The target is a bacterial anti-sigma factor antagonist.

Target sequence: MQIETTIRDGVSVTAISGRMDATTVSQFSEECQKLLESGAGRFIIDLGGLEYISSAGLRGILTMGKACRAKGAALAFCSMQSMVADMFKLSGFTSILNVFPTLEDALAGLR

Starting minibinder sequence: MTSGELDDEALSYVDQTVQALRRRDRRALARLAVGIQRLARKVRIAAQHPDDPPLMDWTQDLVGRLERALDRAANS

This is the structural model for those sequences.
């Protein structure tokens, strides 16, 4: 799994590619923790390169959402491929997380 | 069982259910329906005295989503 964070308009944009599963989710959790500890207040997770997410990956997403809520940080997800979108929808994540079709939509939505 | 253990079990069914639905794997869907019914009973019992009420509410909603998805697939 590849993970890269950049700053766009004062927002942390973390792009993830490959697969998020029990063997890779710690990379995601560690990056998110680092960003929260640095004082970042607005996060976008760009899932455009993510081809698969397991149940362990879904739990990592939920944990990130909880951590952001506790610190009052805004969190959004974008660009999901169809498999990942189905996972989010069935798990109910679309009712508690901000999900957008594109990075530009997410940037506009977090303003 | 704790709310966290039940939530983890429910999340493990999400992956399996999405994959079975996308493959149209009716045997896998039938097995999942049995397992999810058993989970629903455990969740109803634990919900009487939850150790984490917001997480238990979330878990109940998730189990409901799983049941509805499998019911729709069985009727297609």
């Amino acid at each position: 799994m590849q993970i890269e964070t950049t700053i766009r308009d004062g927002v942390s944009v973390t792009a993830i590619s490959g697969r998020m599963d029990a063997t890779t989710v710690s990379q995601f959790s560690e990056e998110c923790q680092k960003l929260l500890e640095s004082g970042a207040g607005r996060f976008i997770i760009d899932l455009g390169g993510l081809e698969y997410i397991s149940s362990a990956g879904l739990r990592g997403i939920l944990t990130m959402g909880k951590a952001c809520r506790a610190k009052g940080a805004a969190l959004a997800f974008c660009s999901m491929q169809s498999m990942v979108a189905d996972m989010f929808k069935l798990s109910g994540f679309t009712s508690i997380l901000n999900v957008f079709p594109t990075l530009e939509d997410a940037l506009a939505g977090l303003r | 069982m704790t709310s966290g253990e039940l939530d983890d079990e429910a999340l493990s069914y999400v992956d399996q259910t999405v994959q079975a639905l996308r493959r149209r794997d009716r045997r896998a869907l039938a097995r999942l329906a049995v397992g999810i019914q058993r989970l629903a009973r455990k969740v109803r019992i634990a919900a009487q005295h939850p150790d984490d009420p917001p997480l238990m509410d979330w878990t109940q909603d998730l189990v409901g989503r799983l049941e509805r998805a499998l019911d729709r697939a069985a009727n297609s």

All structures and outcomes described here come from prediction, not from measurement.

The first design makes the mutation D15→V in binder helix 1, where the aspartate hydrogen-bonds to target Y52 and rests against M87. Predicted affinity rises sharply. Valine gives up the hydrogen bond and contacts target S54 and M87, suggesting that a nonpolar group suits this patch better than a charge. This design becomes the parent sequence, the best so far and the basis for further mutations.

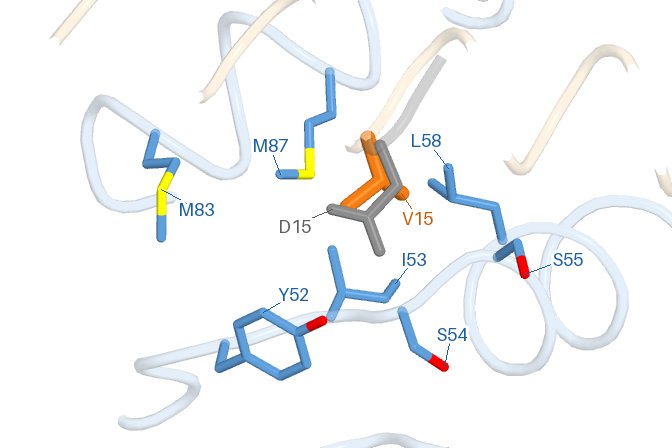
D15→V near target Y52, S54 and M87, with the old side chain gray, the new one orange and target residues blue. Here and below, any dashes link polar atoms that lie close in one sampled model; the discussion ignores those that don't recur across predictions.

V18→D replaces a binder valine that lies against target D86, M87 and L90. The modelled interaction gets much weaker, and no reliable binding arrangement emerges. Aspartate probably both removes hydrophobic contact and repels target D86.

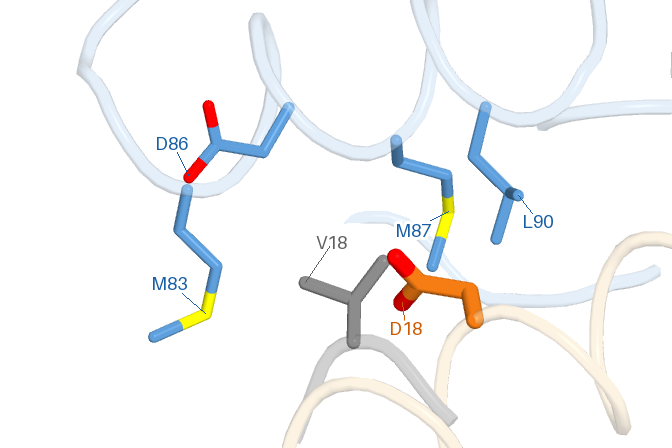
V18→D beside target D86, M87 and L90.

Binder V14 touches target M87, L90 and S91. With V14→Y, predicted affinity falls steeply. The binder cannot be placed with confidence, perhaps because the aromatic ring needs more room than this part of the interface offers.

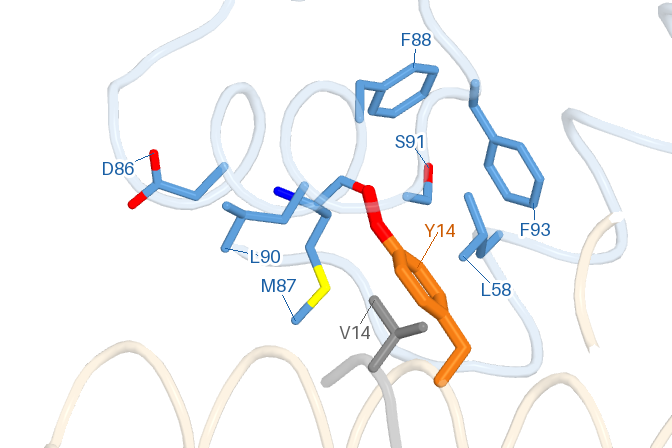
V14→Y among target L58, M87, L90 and S91.

The next design carries L11→E, at a binder leucine nestled against target S55, L58 and R59. The result is a far weaker modelled interaction. Glutamate keeps the S55 contact and hydrogen-bonds to target S91, but leaves L58 and R59. The new bond apparently cannot repay the lost packing and the cost of partly burying a charge.

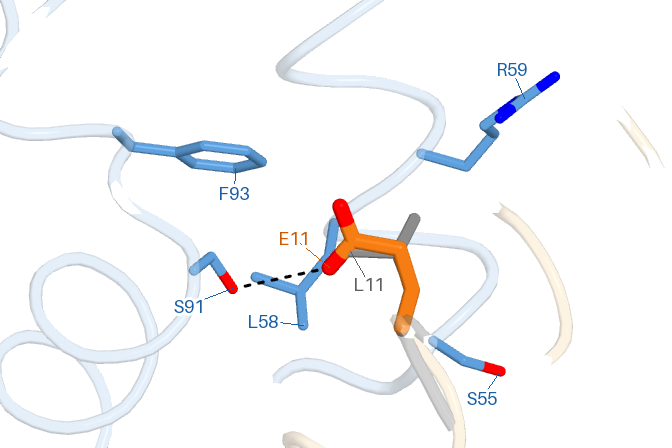
L11→E with target S55, L58, R59 and S91.

V15→I enlarges the binder side chain facing target S54 and M87. Predicted affinity is essentially unchanged. Isoleucine also reaches target S55 and L58, so the site seems to accommodate an extra carbon without rewarding it. The parent sequence keeps valine.

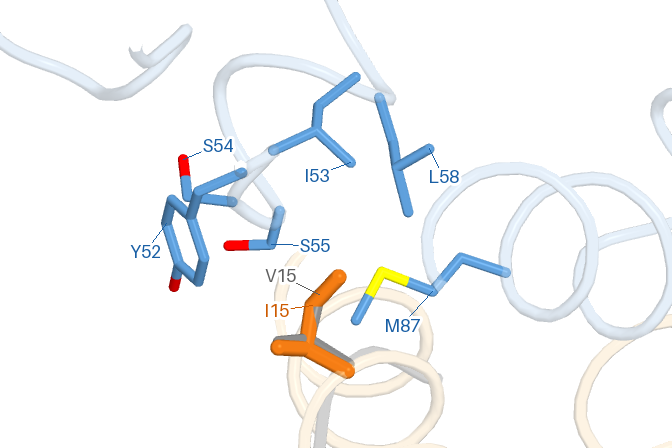
V15→I near target S54, S55, L58 and M87.

L11→V shortens the binder residue that spans target S55, L58 and R59. The modelled interaction weakens greatly. Valine no longer reaches R59, and binder V14 loses touch with target S91. Hydrophobicity alone appears insufficient here without leucine's length and shape.

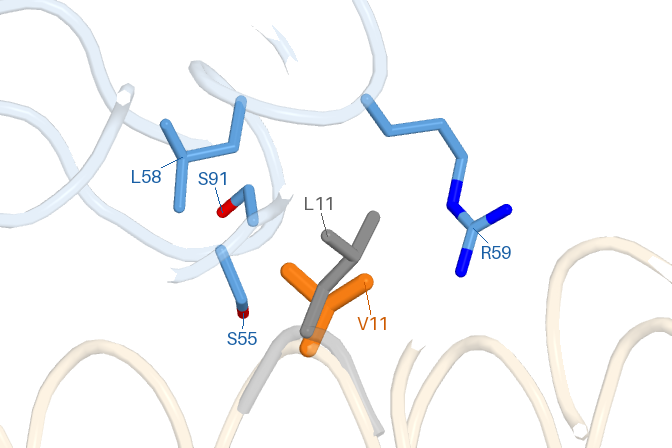
L11→V facing target S55, L58 and R59.

In R22→L, the binder gives up an arginine that hydrogen-bonds to target S82, lies along S82 and M83, and forms a salt bridge with D86. Predicted affinity holds about level. Leucine retains only the M83 contact, which suggests that the polar interactions bring little net benefit, or that leucine compensates for them. Arginine stays in the parent sequence.

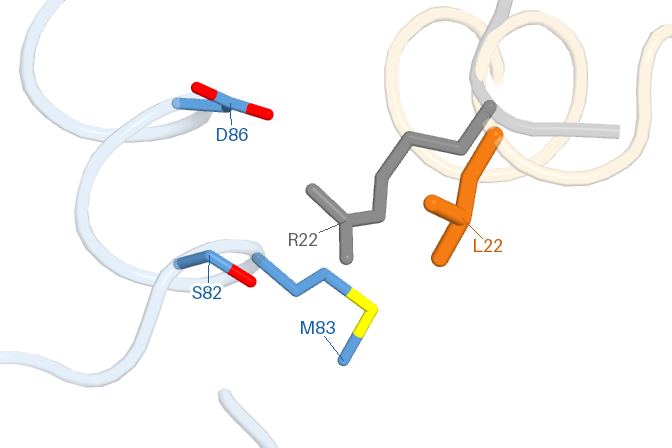
R22→L beside target S82, M83 and D86.

On binder helix 3, L55→F alters a residue that only grazes target R59. A large fall in predicted affinity follows. Phenylalanine meets target L62 and K66, while contacts shift elsewhere: binder L11, for example, gains target F93 and loses S55. The ring may disturb the seating of helix 1, although the contacts do not clearly explain so large a loss.

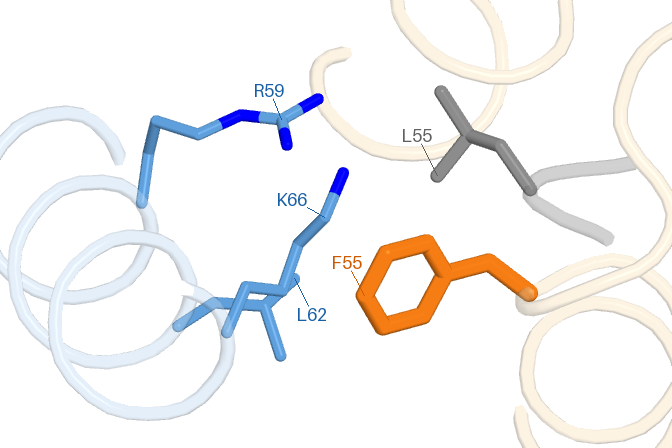
L55→F with target R59, L62 and K66.

Binder S12 makes only marginal contact with target S55, and S12→N leaves the modelled interaction much as it was. Asparagine is just as peripheral, probably explaining the lack of effect. The mutation is not retained.

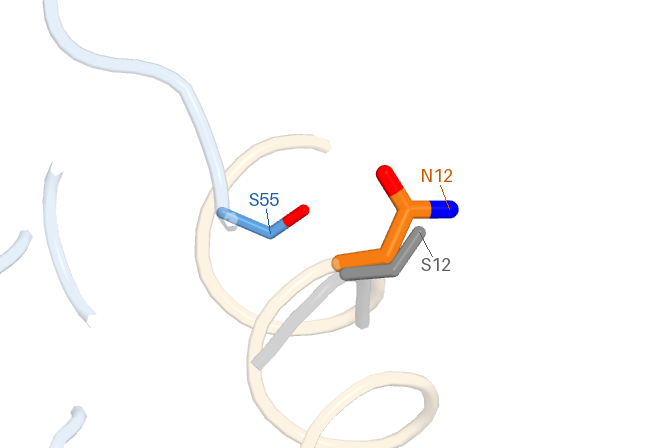
S12→N next to target S55.

R65→K exchanges basic residues at a binder position adjoining target L90 and G92. There is no appreciable change in predicted affinity. Lysine touches only G92, implying that this position's contact with L90 is dispensable. The parent sequence stays the same.

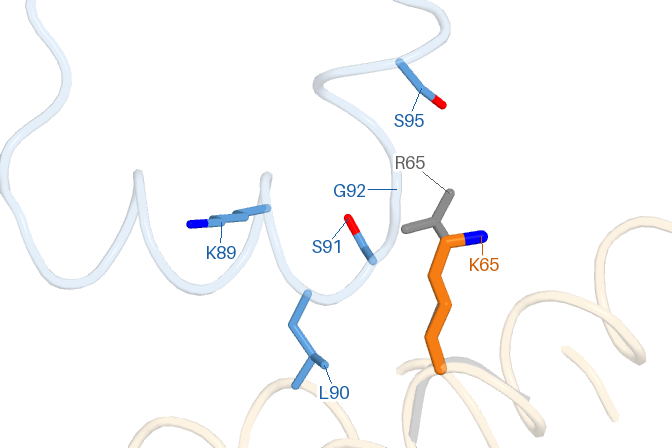
R65→K near target L90, S91 and G92.

L11→H puts an imidazole ring in place of the binder leucine against target S55, L58 and R59. The modelled interaction gets weaker. Histidine instead hydrogen-bonds to target Y52 and the I53 backbone and touches S54 and S55. Other contacts rearrange, and binder D8 loses its salt bridge to target R59. The new polar bonds seem a poor exchange for the original fit.

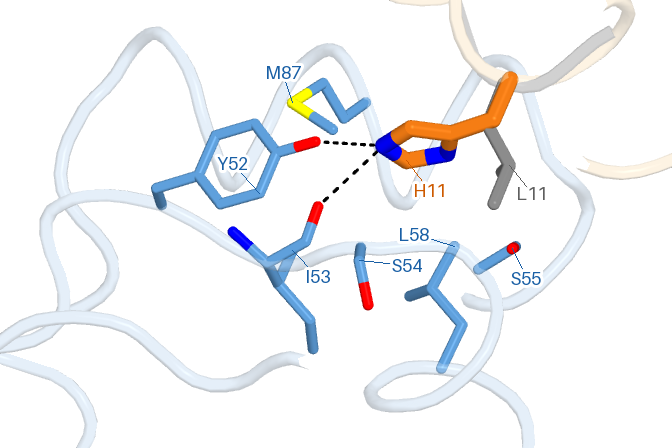
L11→H near target Y52, I53, S54 and S55, with the old binder superimposed on the new pose.

The mutation R22→T places a short side chain where the binder's arginine engages target S82, M83 and D86. Predicted affinity drops heavily, and the structure of the complex is uncertain. Since leucine is tolerated, the lost charge is unlikely to be the whole cause. Threonine may be too short to reach M83, and its β-branching is less favorable in a helix.

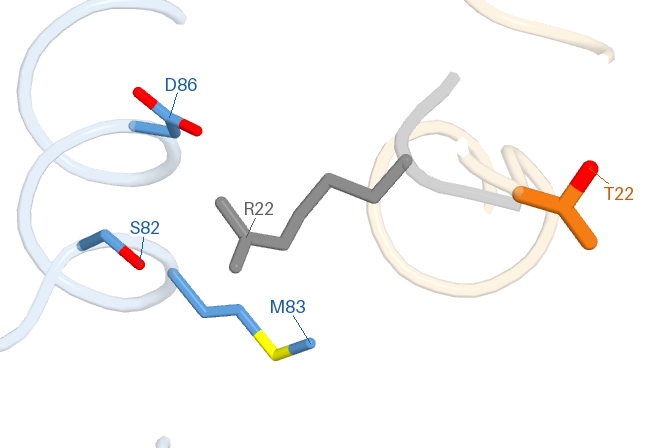
R22→T with target S82, M83 and D86.

W58→Y changes the aromatic residue on binder helix 3 that covers target L62, G92, F93 and I96. The modelled interaction gets stronger. Tyrosine keeps all but the G92 contact and hydrogen-bonds to the backbone of target S91, while binder V14 moves its contact from target S91 to L58. The benefit plausibly comes from a ring that still covers the hydrophobic patch and also presents a well-placed hydroxyl. The parent sequence now carries both D15→V and W58→Y.

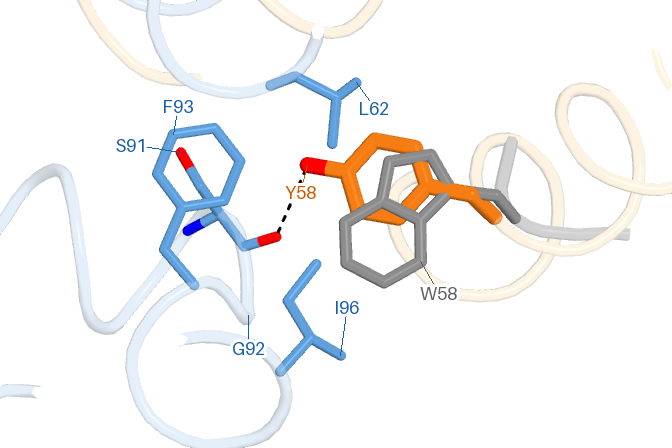
W58→Y among target L62, S91, F93 and I96.

R22→T is next made in this new parent sequence, again replacing the arginine that meets target S82, M83 and D86. Once more predicted affinity falls a long way, with no dependable placement of the binder. Tyrosine on helix 3 evidently does not offset threonine's likely shortcomings on helix 1.

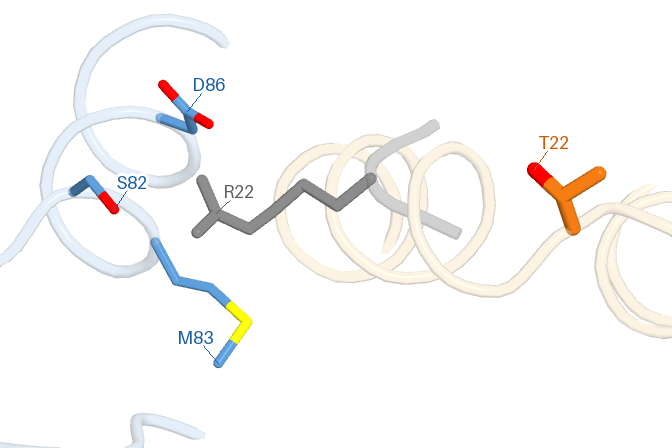
R22→T near target S82, M83 and D86, with the variant superimposed on the earlier design's pose.

D7→L removes a binder aspartate that leans on target R59 and pairs with its charge. The modelled interaction is about as strong as before. Leucine still lies against R59, so nonpolar contact may substitute for an exposed salt bridge, particularly as binder D8 keeps its own. The mutation is not carried forward.

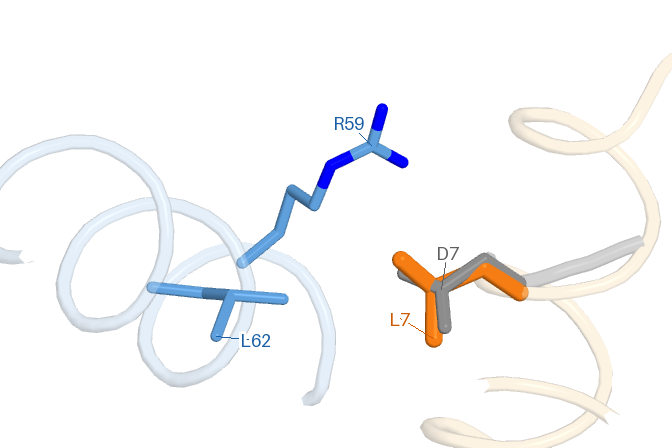
D7→L beside target R59 and L62.

L62→A trims a leucine on binder helix 3 that abuts target S91. Predicted affinity falls. Alanine scarcely reaches S91, and binder V14 shifts from target L58 back to S91. The truncation probably leaves a gap where the two binder helices meet the target.

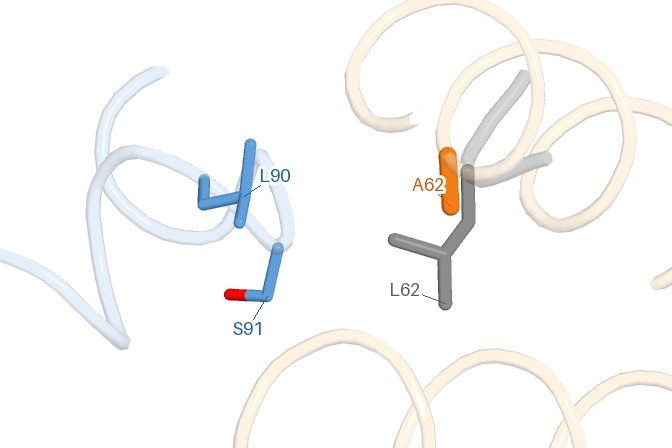
Binder L62→A near target L90 and S91.

Binder P54 has no consistent contact with the target. After P54→E, predicted affinity remains roughly the same. Glutamate only brushes target K66, apparently too loosely for a useful salt bridge, and the parent sequence retains proline.

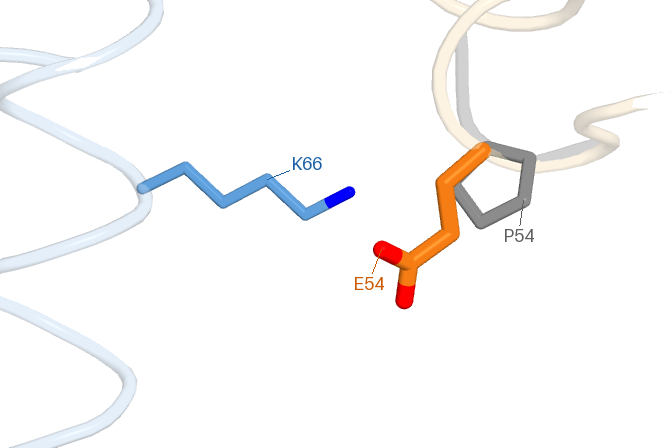
P54→E next to target K66.

L11→Y introduces a large ring at the binder position contacting target S55, L58 and R59. This design's modelled interaction is much weaker. Tyrosine keeps those partners and adds target F93, but binder V14 loses target L58 and M87. The extra bulk likely props the neighboring part of the helix away from the surface.

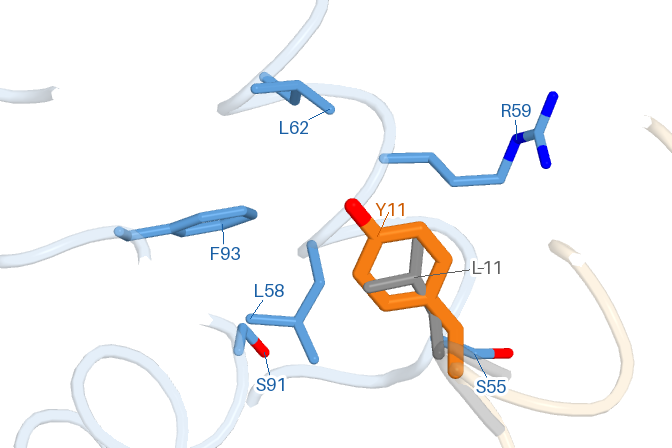
L11→Y among target S55, L58, R59 and F93.

The best design of the series combines D15→V and W58→Y. Its interface is confidently modelled, and its predicted affinity is far above that of the starting sequence.

Final sequence: MTSGELDDEALSYVVQTVQALRRRDRRALARLAVGIQRLARKVRIAAQHPDDPPLMDYTQDLVGRLERALDRAANS

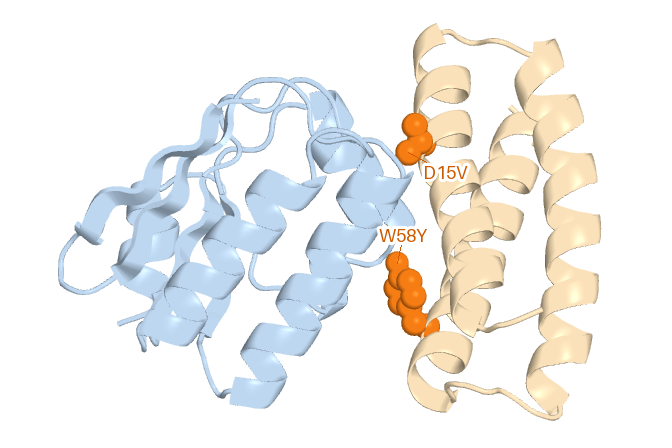
The final complex, with the target pale blue, the binder pale orange and the side chains from D15→V and W58→Y as orange spheres.

Against this target, the predictions favor a closely fitted aliphatic face on binder helix 1, with L11, V14, V15 and V18 covering the surface around target L58, M87 and L90. In the binder, position 11 prefers leucine to the shorter, charged and aromatic alternatives tried. Position 15 accepts valine or isoleucine, and valine suits positions 14 and 18. Position 22 takes arginine or leucine, both of which reach target M83. On helix 3, the predictions favor tyrosine at position 58, lying on target L62, F93 and I96 and bonding to the S91 backbone, supported by leucine at binder position 62.

Binder positions 7, 12, 54 and 65 tolerate the mutations tried, while the salt bridge from binder D8 to target R59 is not tested directly. The binder features to avoid, according to the predictions, are acidic residues at 11, 15 or 18, aromatic rings at 11, 14 or 55, threonine at 22 and truncation at 62. Added contacts or hydrogen bonds do not by themselves raise predicted affinity, and seem to help only when the hydrophobic fit is preserved.